A long, mostly helical protein surface poses an awkward chemical problem. Its greasy and aromatic side chains lie among charged ones, so a binder has to cover the first kind while leaving the second either water or a suitable partner. The target here is such a surface, on a WXG100 family type VII secretion target from Pseudoclavibacter.

The target sequence, which may be one domain of the protein: MMQGGNPEDMERVKTVIETERGEVEQAMRALQAQVDSLIPDIWNGPDADAFVAEFNGDVVSRFEAVLQDMETAANELGRNAEEQRMTSAS

The starting design, a minibinder of 93 residues: MSAAERARRRAERRRRFEEDGAGERPLSRSRRERLLRRYDAVEDAFDSLIDVLSDVVPELGSPILREALENIIDNFDEIMDLIERFIFGEADR

The two are predicted to dock like this:
């Protein structure tokens, strides 16, 4: 009657996370291309170089950490769903 | 968006997360909290970068550069909205 999460819900959430991660990654890559396109056509010089380097060196790395955490969470939900399925022994 | 406004929104997100702590969800609270911290760190890094450059770019007098940077900011905000909806949205569809 009342139990913890069930394997089907865990697998559904895993799929949602994987889909959302793909959307974030695609949007991040598009943003990165926009930033990279600033040089040299629109903006050049030491300030432009610093902005692009800081974006690619710090901001992108932090986005990648978000993507990694989403992937890890999805993988753990998949494992938990399999474990719950075995425990419930339907 | 100003640095002060971003800080206020960050505080509001933290309060919302703390108030939501009793919910029953497949994803653990500790994992959702880690994602919120990473969201805040990304926003902090980008906001700090934009703040430093905001005093320099207008002095350059380039409307094309200003428009390009505004588009970059808009796209960044869109990505942050996607992540925020993931952190606070139900992942049970």
């Amino acid at each position: 009657m009342m139990q913890g999460g069930n394997p089907e819900d865990m697998e559904r959430v895993k799929t949602v996370i994987e889909t959302e991660r793909g959307e974030v990654e695609q949007a991040m890559r598009a943003l990165q291309a926009q930033v990279d396109s600033l040089i040299p056509d629109i903006w050049n010089g030491p300030d432009a170089d610093a902005f692009v380097a800081e974006f690619n060196g710090d901001v992108v790395s932090r986005f990648e950490a978000v993507l990694q955490d989403m992937e890890t969470a999805a993988n753990e939900l998949g494992r938990n769903a399999e474990e719950q399925r075995m425990t419930s022994a339907s | 968006m100003s640095a002060a406004e971003r800080a206020r929104r960050r505080a509001e997100r933290r309060r919302r997360f703390e108030e939501d702590g009793a919910g029953e969800r497949p994803l653990s609270r500790s994992r959702r909290e880690r994602l919120l911290r990473r969201y805040d760190a990304v926003e902090d890094a980008f906001d700090s970068l934009i703040d430093v450059l905001s005093d320099v770019v207008p002095e350059l007098g380039s409307p094309i550069l200003r428009e390009a940077l505004e588009n970059i900011i808009d796209n960044f905000d869109e990505i942050m909205d996607l992540i925020e909806r993931f952190i606070f949205g139900e992942a049970d569809r």

Every structure and every verdict on binding here is predicted, and none has been measured. Each design makes its replacements in the best design so far. At first that is the starting design, which cannot be placed on the target with confidence.

## Design 1: Histidine and alanine

The binder takes V52->H in helix 2 and F86->A in helix 3, and probably ranks lower. Both replacements give up hydrophobic character, but neither binder has a dependable pose, so contacts cannot explain the result. The starting design stays.

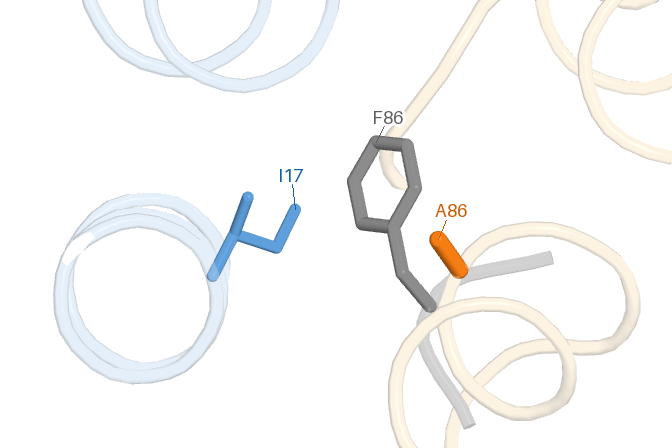
F86->A near target I17, with the old binder laid onto the new pose, the old side chain gray, the new one orange and the target blue. In every panel, a dashed line is a polar contact in that particular model; a bond that most other predictions lack is treated as absent in the text.

## Design 2: Lysine at 72

With I72->K in helix 3, predicted affinity is lower. A branched hydrocarbon becomes a flexible, positively charged chain. The position may prefer to be nonpolar, though the binder's placement is too uncertain to say what it would touch.

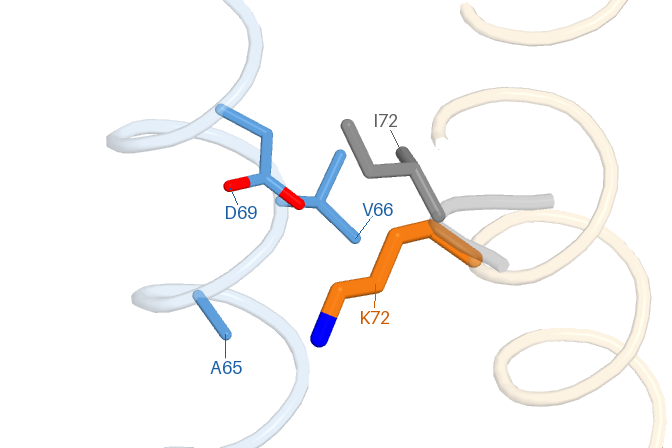
I72->K with target A65, V66 and D69, the old binder overlaid on the new pose.

## Design 3: A charge reversal and a shorter branch

R38->E and L53->V, both in helix 2, leave the ranking about the same. One flips a charge and the other trims a carbon. The binder still finds no convincing position on the target, and neither replacement is kept.

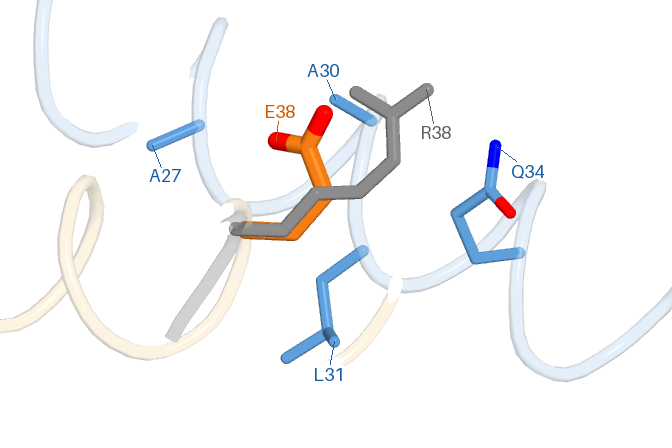
R38->E with target A27, A30, L31 and Q34, the old binder overlaid on the new pose.

## Design 4: Redistributing bulk

Pairing L49->V in helix 2 with I72->F in helix 3 gives a design that ranks lower. Both positions stay hydrophobic, so shape may matter as well as greasiness. With two changes and no reliable pose, the cause remains open.

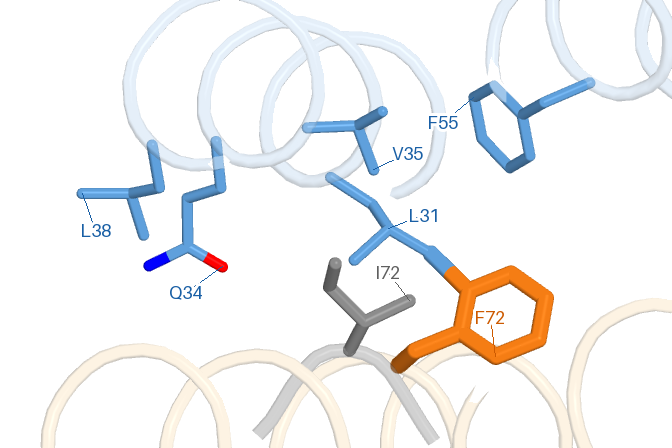
I72->F with target L31, Q34, V35, L38 and F55.

## Design 5: Asparagine and glutamate

L53->N in helix 2 and F76->E in helix 3 lower the predicted affinity. Losing two hydrophobic side chains could cost the binder either its own packing or a potential interface. The pose remains unresolved, and the starting design is retained.

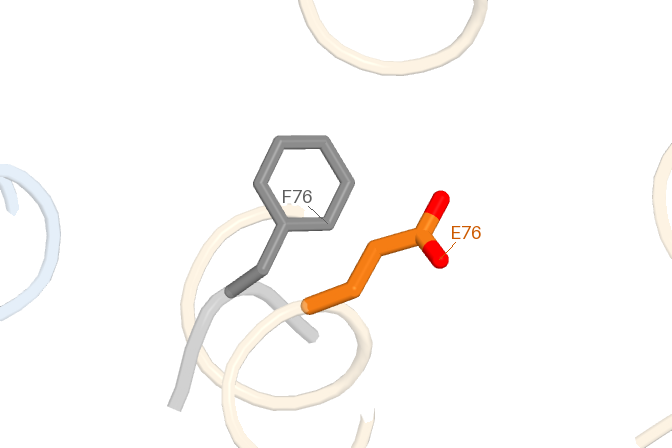
F76->E, with the old binder overlaid on the new pose and no target residue close enough to draw.

## Design 6: Methionine and glutamine

Carrying F46->M in helix 2 and L65->Q in helix 3, this design ranks far higher and becomes the best design so far. There is now a credible pose to read. Binder M46 rests against target F63, while binder Q65 lies against I42 in a target loop.

Methionine is hydrophobic but can bend where a rigid ring cannot, which may help it fit beside F63. Glutamine may suit a partly exposed spot, offering its carbons to I42 while its amide stays available for hydrogen bonds. Either or both could account for the gain, and both are carried forward.

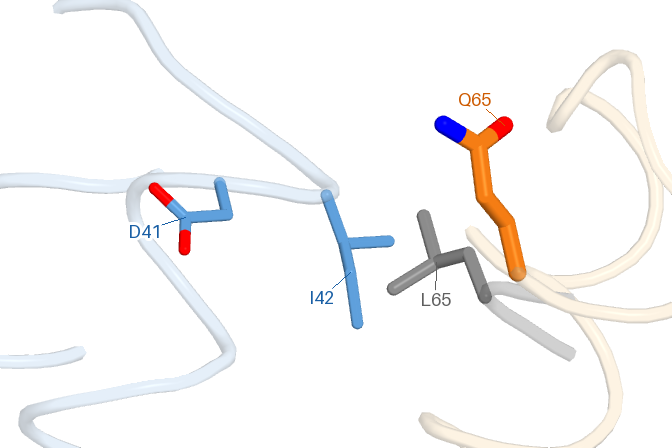
L65->Q with target D41 and I42, the old binder overlaid on the new pose.

## Design 7: Tryptophan at the tail

R93->W, in the binder's terminal loop, raises the predicted affinity and is kept. The arginine only grazes target R12, and the tryptophan only grazes target V13. Removing a positive charge near another one may help, but such light contacts explain little. Elsewhere, binder L82 meets target E23, while binder R85 loses its salt bridge to E23, and binder L27 and I79 leave target I17 and L31, respectively.

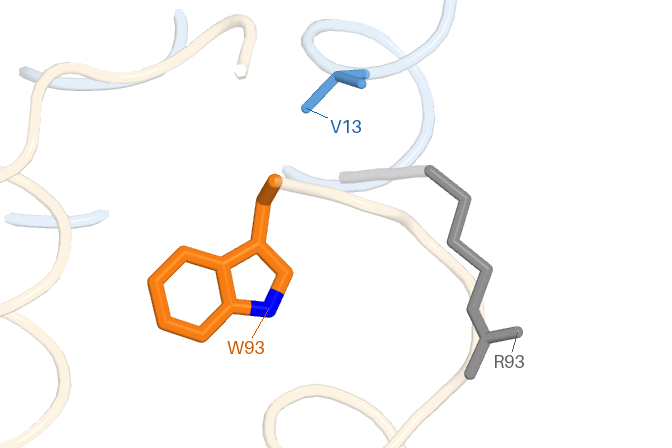
R93->W with target V13, the old binder overlaid on the new pose.

## Design 8: Positions 49 and 79

The combination of L49->Q in helix 2 and I79->V in helix 3 ranks higher, making this the best design so far. Binder Q49 keeps the leucine's contacts with target F51, F55 and V59 but drops E54. Binder V79 still touches target F63, and trades A27 and M28 for L31.

A binder loop also settles onto the target, with P26 meeting target D9 and M10, and L27 regaining target I17. Binder M46 and L82 lose some contacts. The smaller valine may let the helices seat differently, but its effect cannot be separated from the glutamine's.

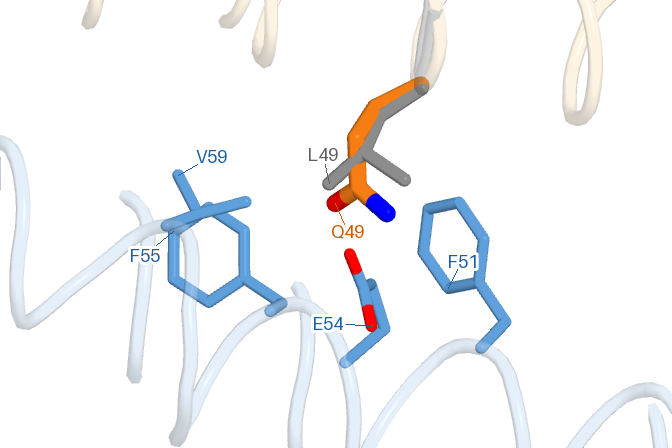
L49->Q with target F51, E54, F55 and V59.

## Design 9: Histidine at 52

Predicted affinity is essentially unchanged by V52->H in helix 2. The valine touches target F51, and the histidine reaches both F51 and W43. The added ring contact may be offset by the cost of partly burying a polar group. Valine stays.

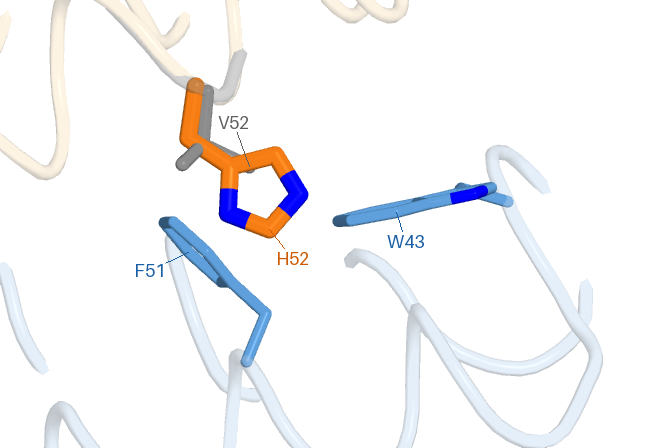
V52->H with target W43 and F51.

## Design 10: Two arginines

With G23->R in a loop and I72->R in helix 3, the design ranks far lower. Position 23 makes no lasting target contact in either form. Binder I72 lies against target Q34 and L38, whereas R72 keeps only L38. The pose shifts, binder P26 leaves target D9 and M10, and binder R38 loses its salt bridge to target D69.

A charge at 72 is a plausible cause, given the earlier lysine result, though replacing a flexible glycine could also disturb the loop.

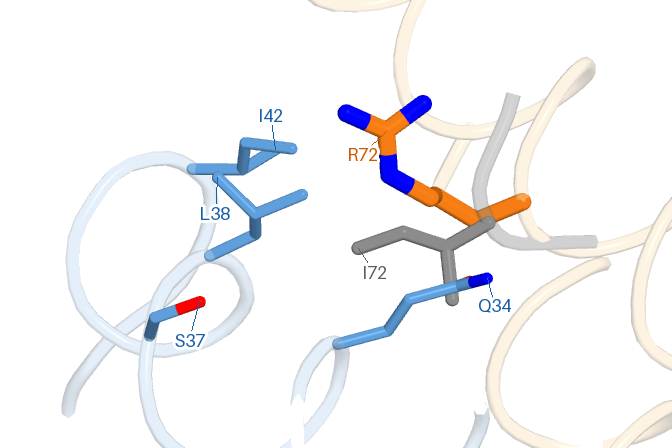
I72->R with target Q34, S37, L38 and I42.

## Design 11: Histidine and arginine

The loop replacement P26->H, together with I72->R in helix 3, sends predicted affinity far lower. The proline covers target D9, M10 and V13, but the histidine finds no consistent partner. The binder moves, and R72 ends up against target D69, on a different stretch from Q34 and L38. Binder R38 again loses its salt bridge, and binder L60 leaves target W43. Both shifted designs share R72, which strengthens the suspicion without isolating it.

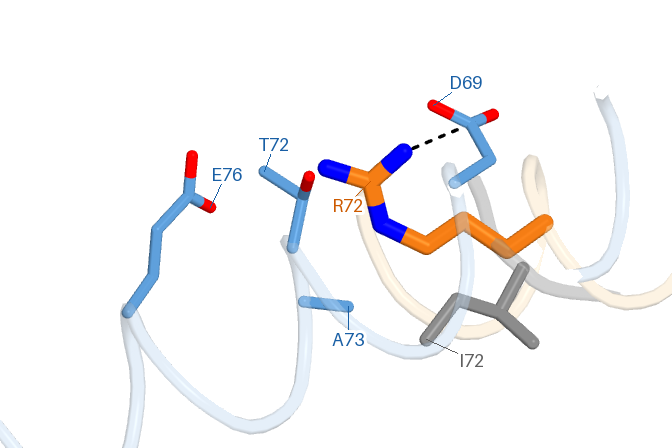
I72->R with target D69, T72, A73 and E76, the old binder overlaid on the new pose.

## Design 12: Leucine and glutamine

P26->L in the loop and V42->Q in helix 2 produce a design that ranks far lower. Binder L26 touches the same target residues as the proline. Binder Q42 keeps the valine's contacts with target R62 and F63, adds V66, and hydrogen-bonds to the backbone of F63.

The cost may lie with their neighbours. Binder L27 loses target I17, binder Y39 loses target V66, and the backbone of binder A41 loses its hydrogen bond to target R62. A longer side chain can gain contacts while displacing those around it.

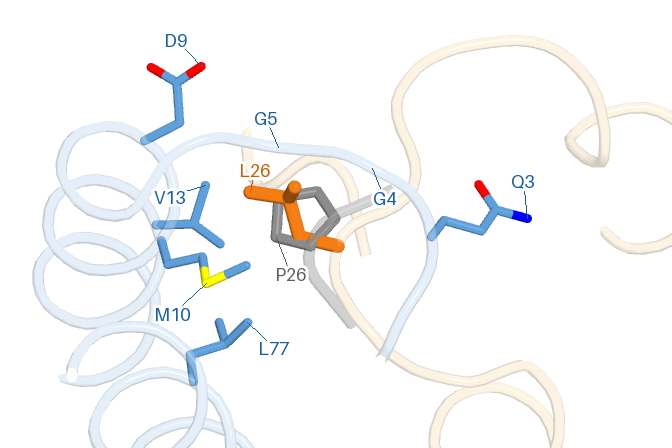
P26->L with target residues including D9, M10, V13 and L77.

## Design 13: Glutamate at 31

After R31->E in helix 2, predicted affinity is far lower. The arginine lies against target A73 and forms a salt bridge with target E76, while the glutamate merely brushes E76. The nearby binder loop also loses contacts with target D9, M10 and I17. This single replacement is responsible, most likely because it turns an attraction into a repulsion on an acidic part of the target.

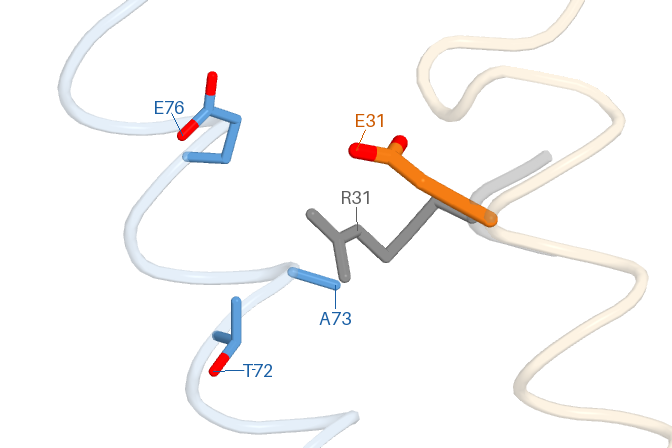
R31->E with target T72, A73 and E76.

## Design 14: Asparagine and tryptophan

This design combines V42->N in helix 2 with N75->W in helix 3 and ranks lower. Binder N42 adds target V66 to R62 and F63. Binder W75 spreads over target A30, L31 and Q34, but gives up the asparagine's hydrogen bond to Q34.

Binder L27, Y39 and A41 lose the same contacts as in design 12. That echo suggests an amide at 42 fits poorly, although the missing bond at 75 may matter too.

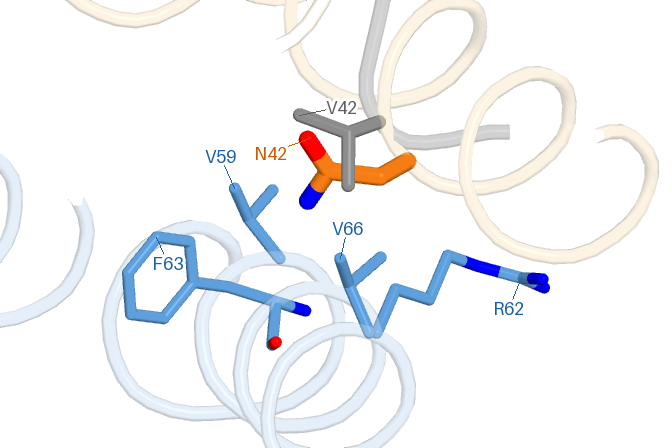
V42->N with target V59, R62, F63 and V66.

## Design 15: Two added charges

S54->E in helix 2 and I64->R in helix 3 make little difference to predicted affinity. Neither position engages the target consistently before or after, which may be why the charges are tolerated. Neither is carried forward.

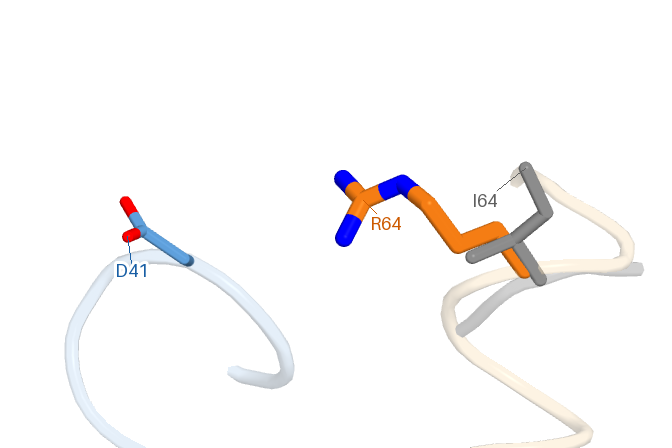
I64->R with target D41.

## Design 16: Alanine at 42

On its own, V42->A in helix 2 ranks lower. Alanine still touches target R62 and F63, but has less surface to offer them. Binder Y39 loses target V66 and the binder loop loses target D9 and I17, despite new contacts for binder M46, V79 and I83. Alongside the glutamine and asparagine designs, this suggests that valine's compact, branched, nonpolar shape suits the position.

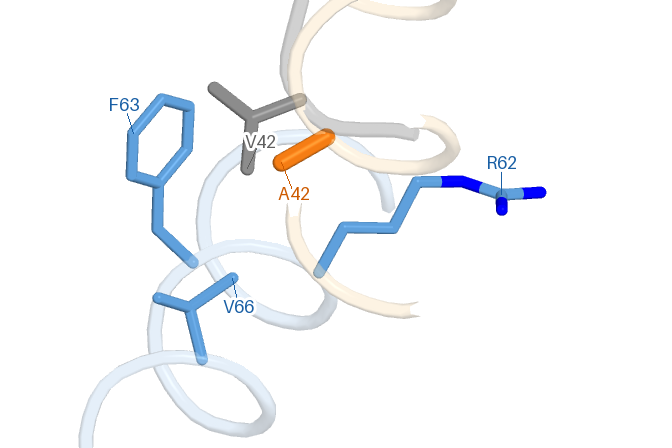
V42->A with target R62, F63 and V66.

## Design 17: Isoleucine and leucine

With P26->I in the loop and F86->L in helix 3, the ranking holds about level. Binder I26 keeps target D9 and V13 and exchanges M10 for L77. Binder L86 keeps target E20 and V24 and exchanges E23 for R21 and M70. Binder R31 gains bonds to target D69, while binder L27 loses target A73 and L77. The gains and losses may cancel, and the pair is not adopted.

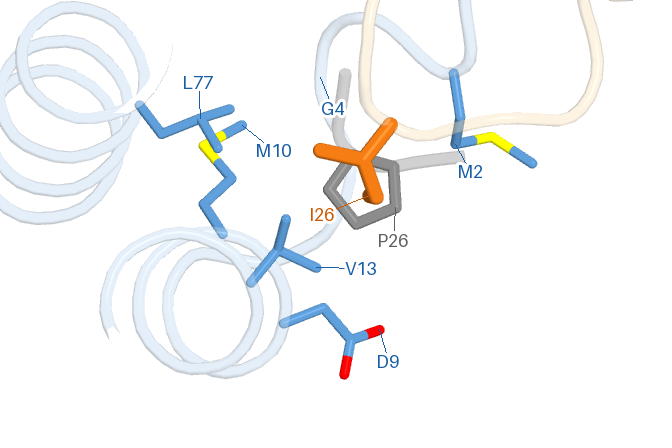
P26->I with target residues including D9, M10, V13 and L77.

## What this target wants

The best design overall is design 8, which carries F46->M, L49->Q, L65->Q, I79->V and R93->W. It ranks far higher than the start, and its interface is predicted with confidence.

Its sequence: MSAAERARRRAERRRRFEEDGAGERPLSRSRRERLLRRYDAVEDAMDSQIDVLSDVVPELGSPIQREALENIIDNFDEVMDLIERFIFGEADW

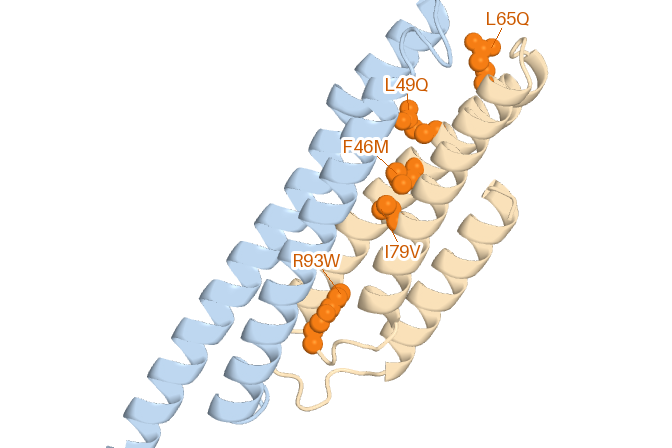
The whole final complex, with the target pale blue, the binder pale orange and side chains that differ from the start shown as orange spheres.

The predictions favor two binder helices laying mostly nonpolar side chains along the target's hydrophobic stripe. Binder M46, V79 and I83 gather around target F63, and binder F76 covers target L31, V35 and F55. Binder V52, L53, V56 and L60 cover the aromatic patch of target W43 and F51. Glutamine is accommodated at binder 49, and at 65, where it hydrogen-bonds to the backbone of target D41. The largest gain comes with binder M46 and Q65 together.

Around that stripe, the modelled interface matches charge with charge. Binder R31 pairs with target E76, and binder R34 and R38 pair with target D69, with the clearest evidence for keeping a positive side chain at 31. The binder's nonpolar P26 and L27 extend the interface over target V13, I17 and L77, and its W93 lies lightly against V13.

The predictions also favor branched hydrocarbons at two binder positions, valine at 42 and isoleucine at 72. There appears to be more freedom at 52, 54 and 64, and perhaps for some other nonpolar residues at 26 and 86. They argue against an acid at 31, a positive charge at 72 and a smaller side chain at 42, and, less certainly, against an amide at 42 that gains contacts while its neighbours lose theirs.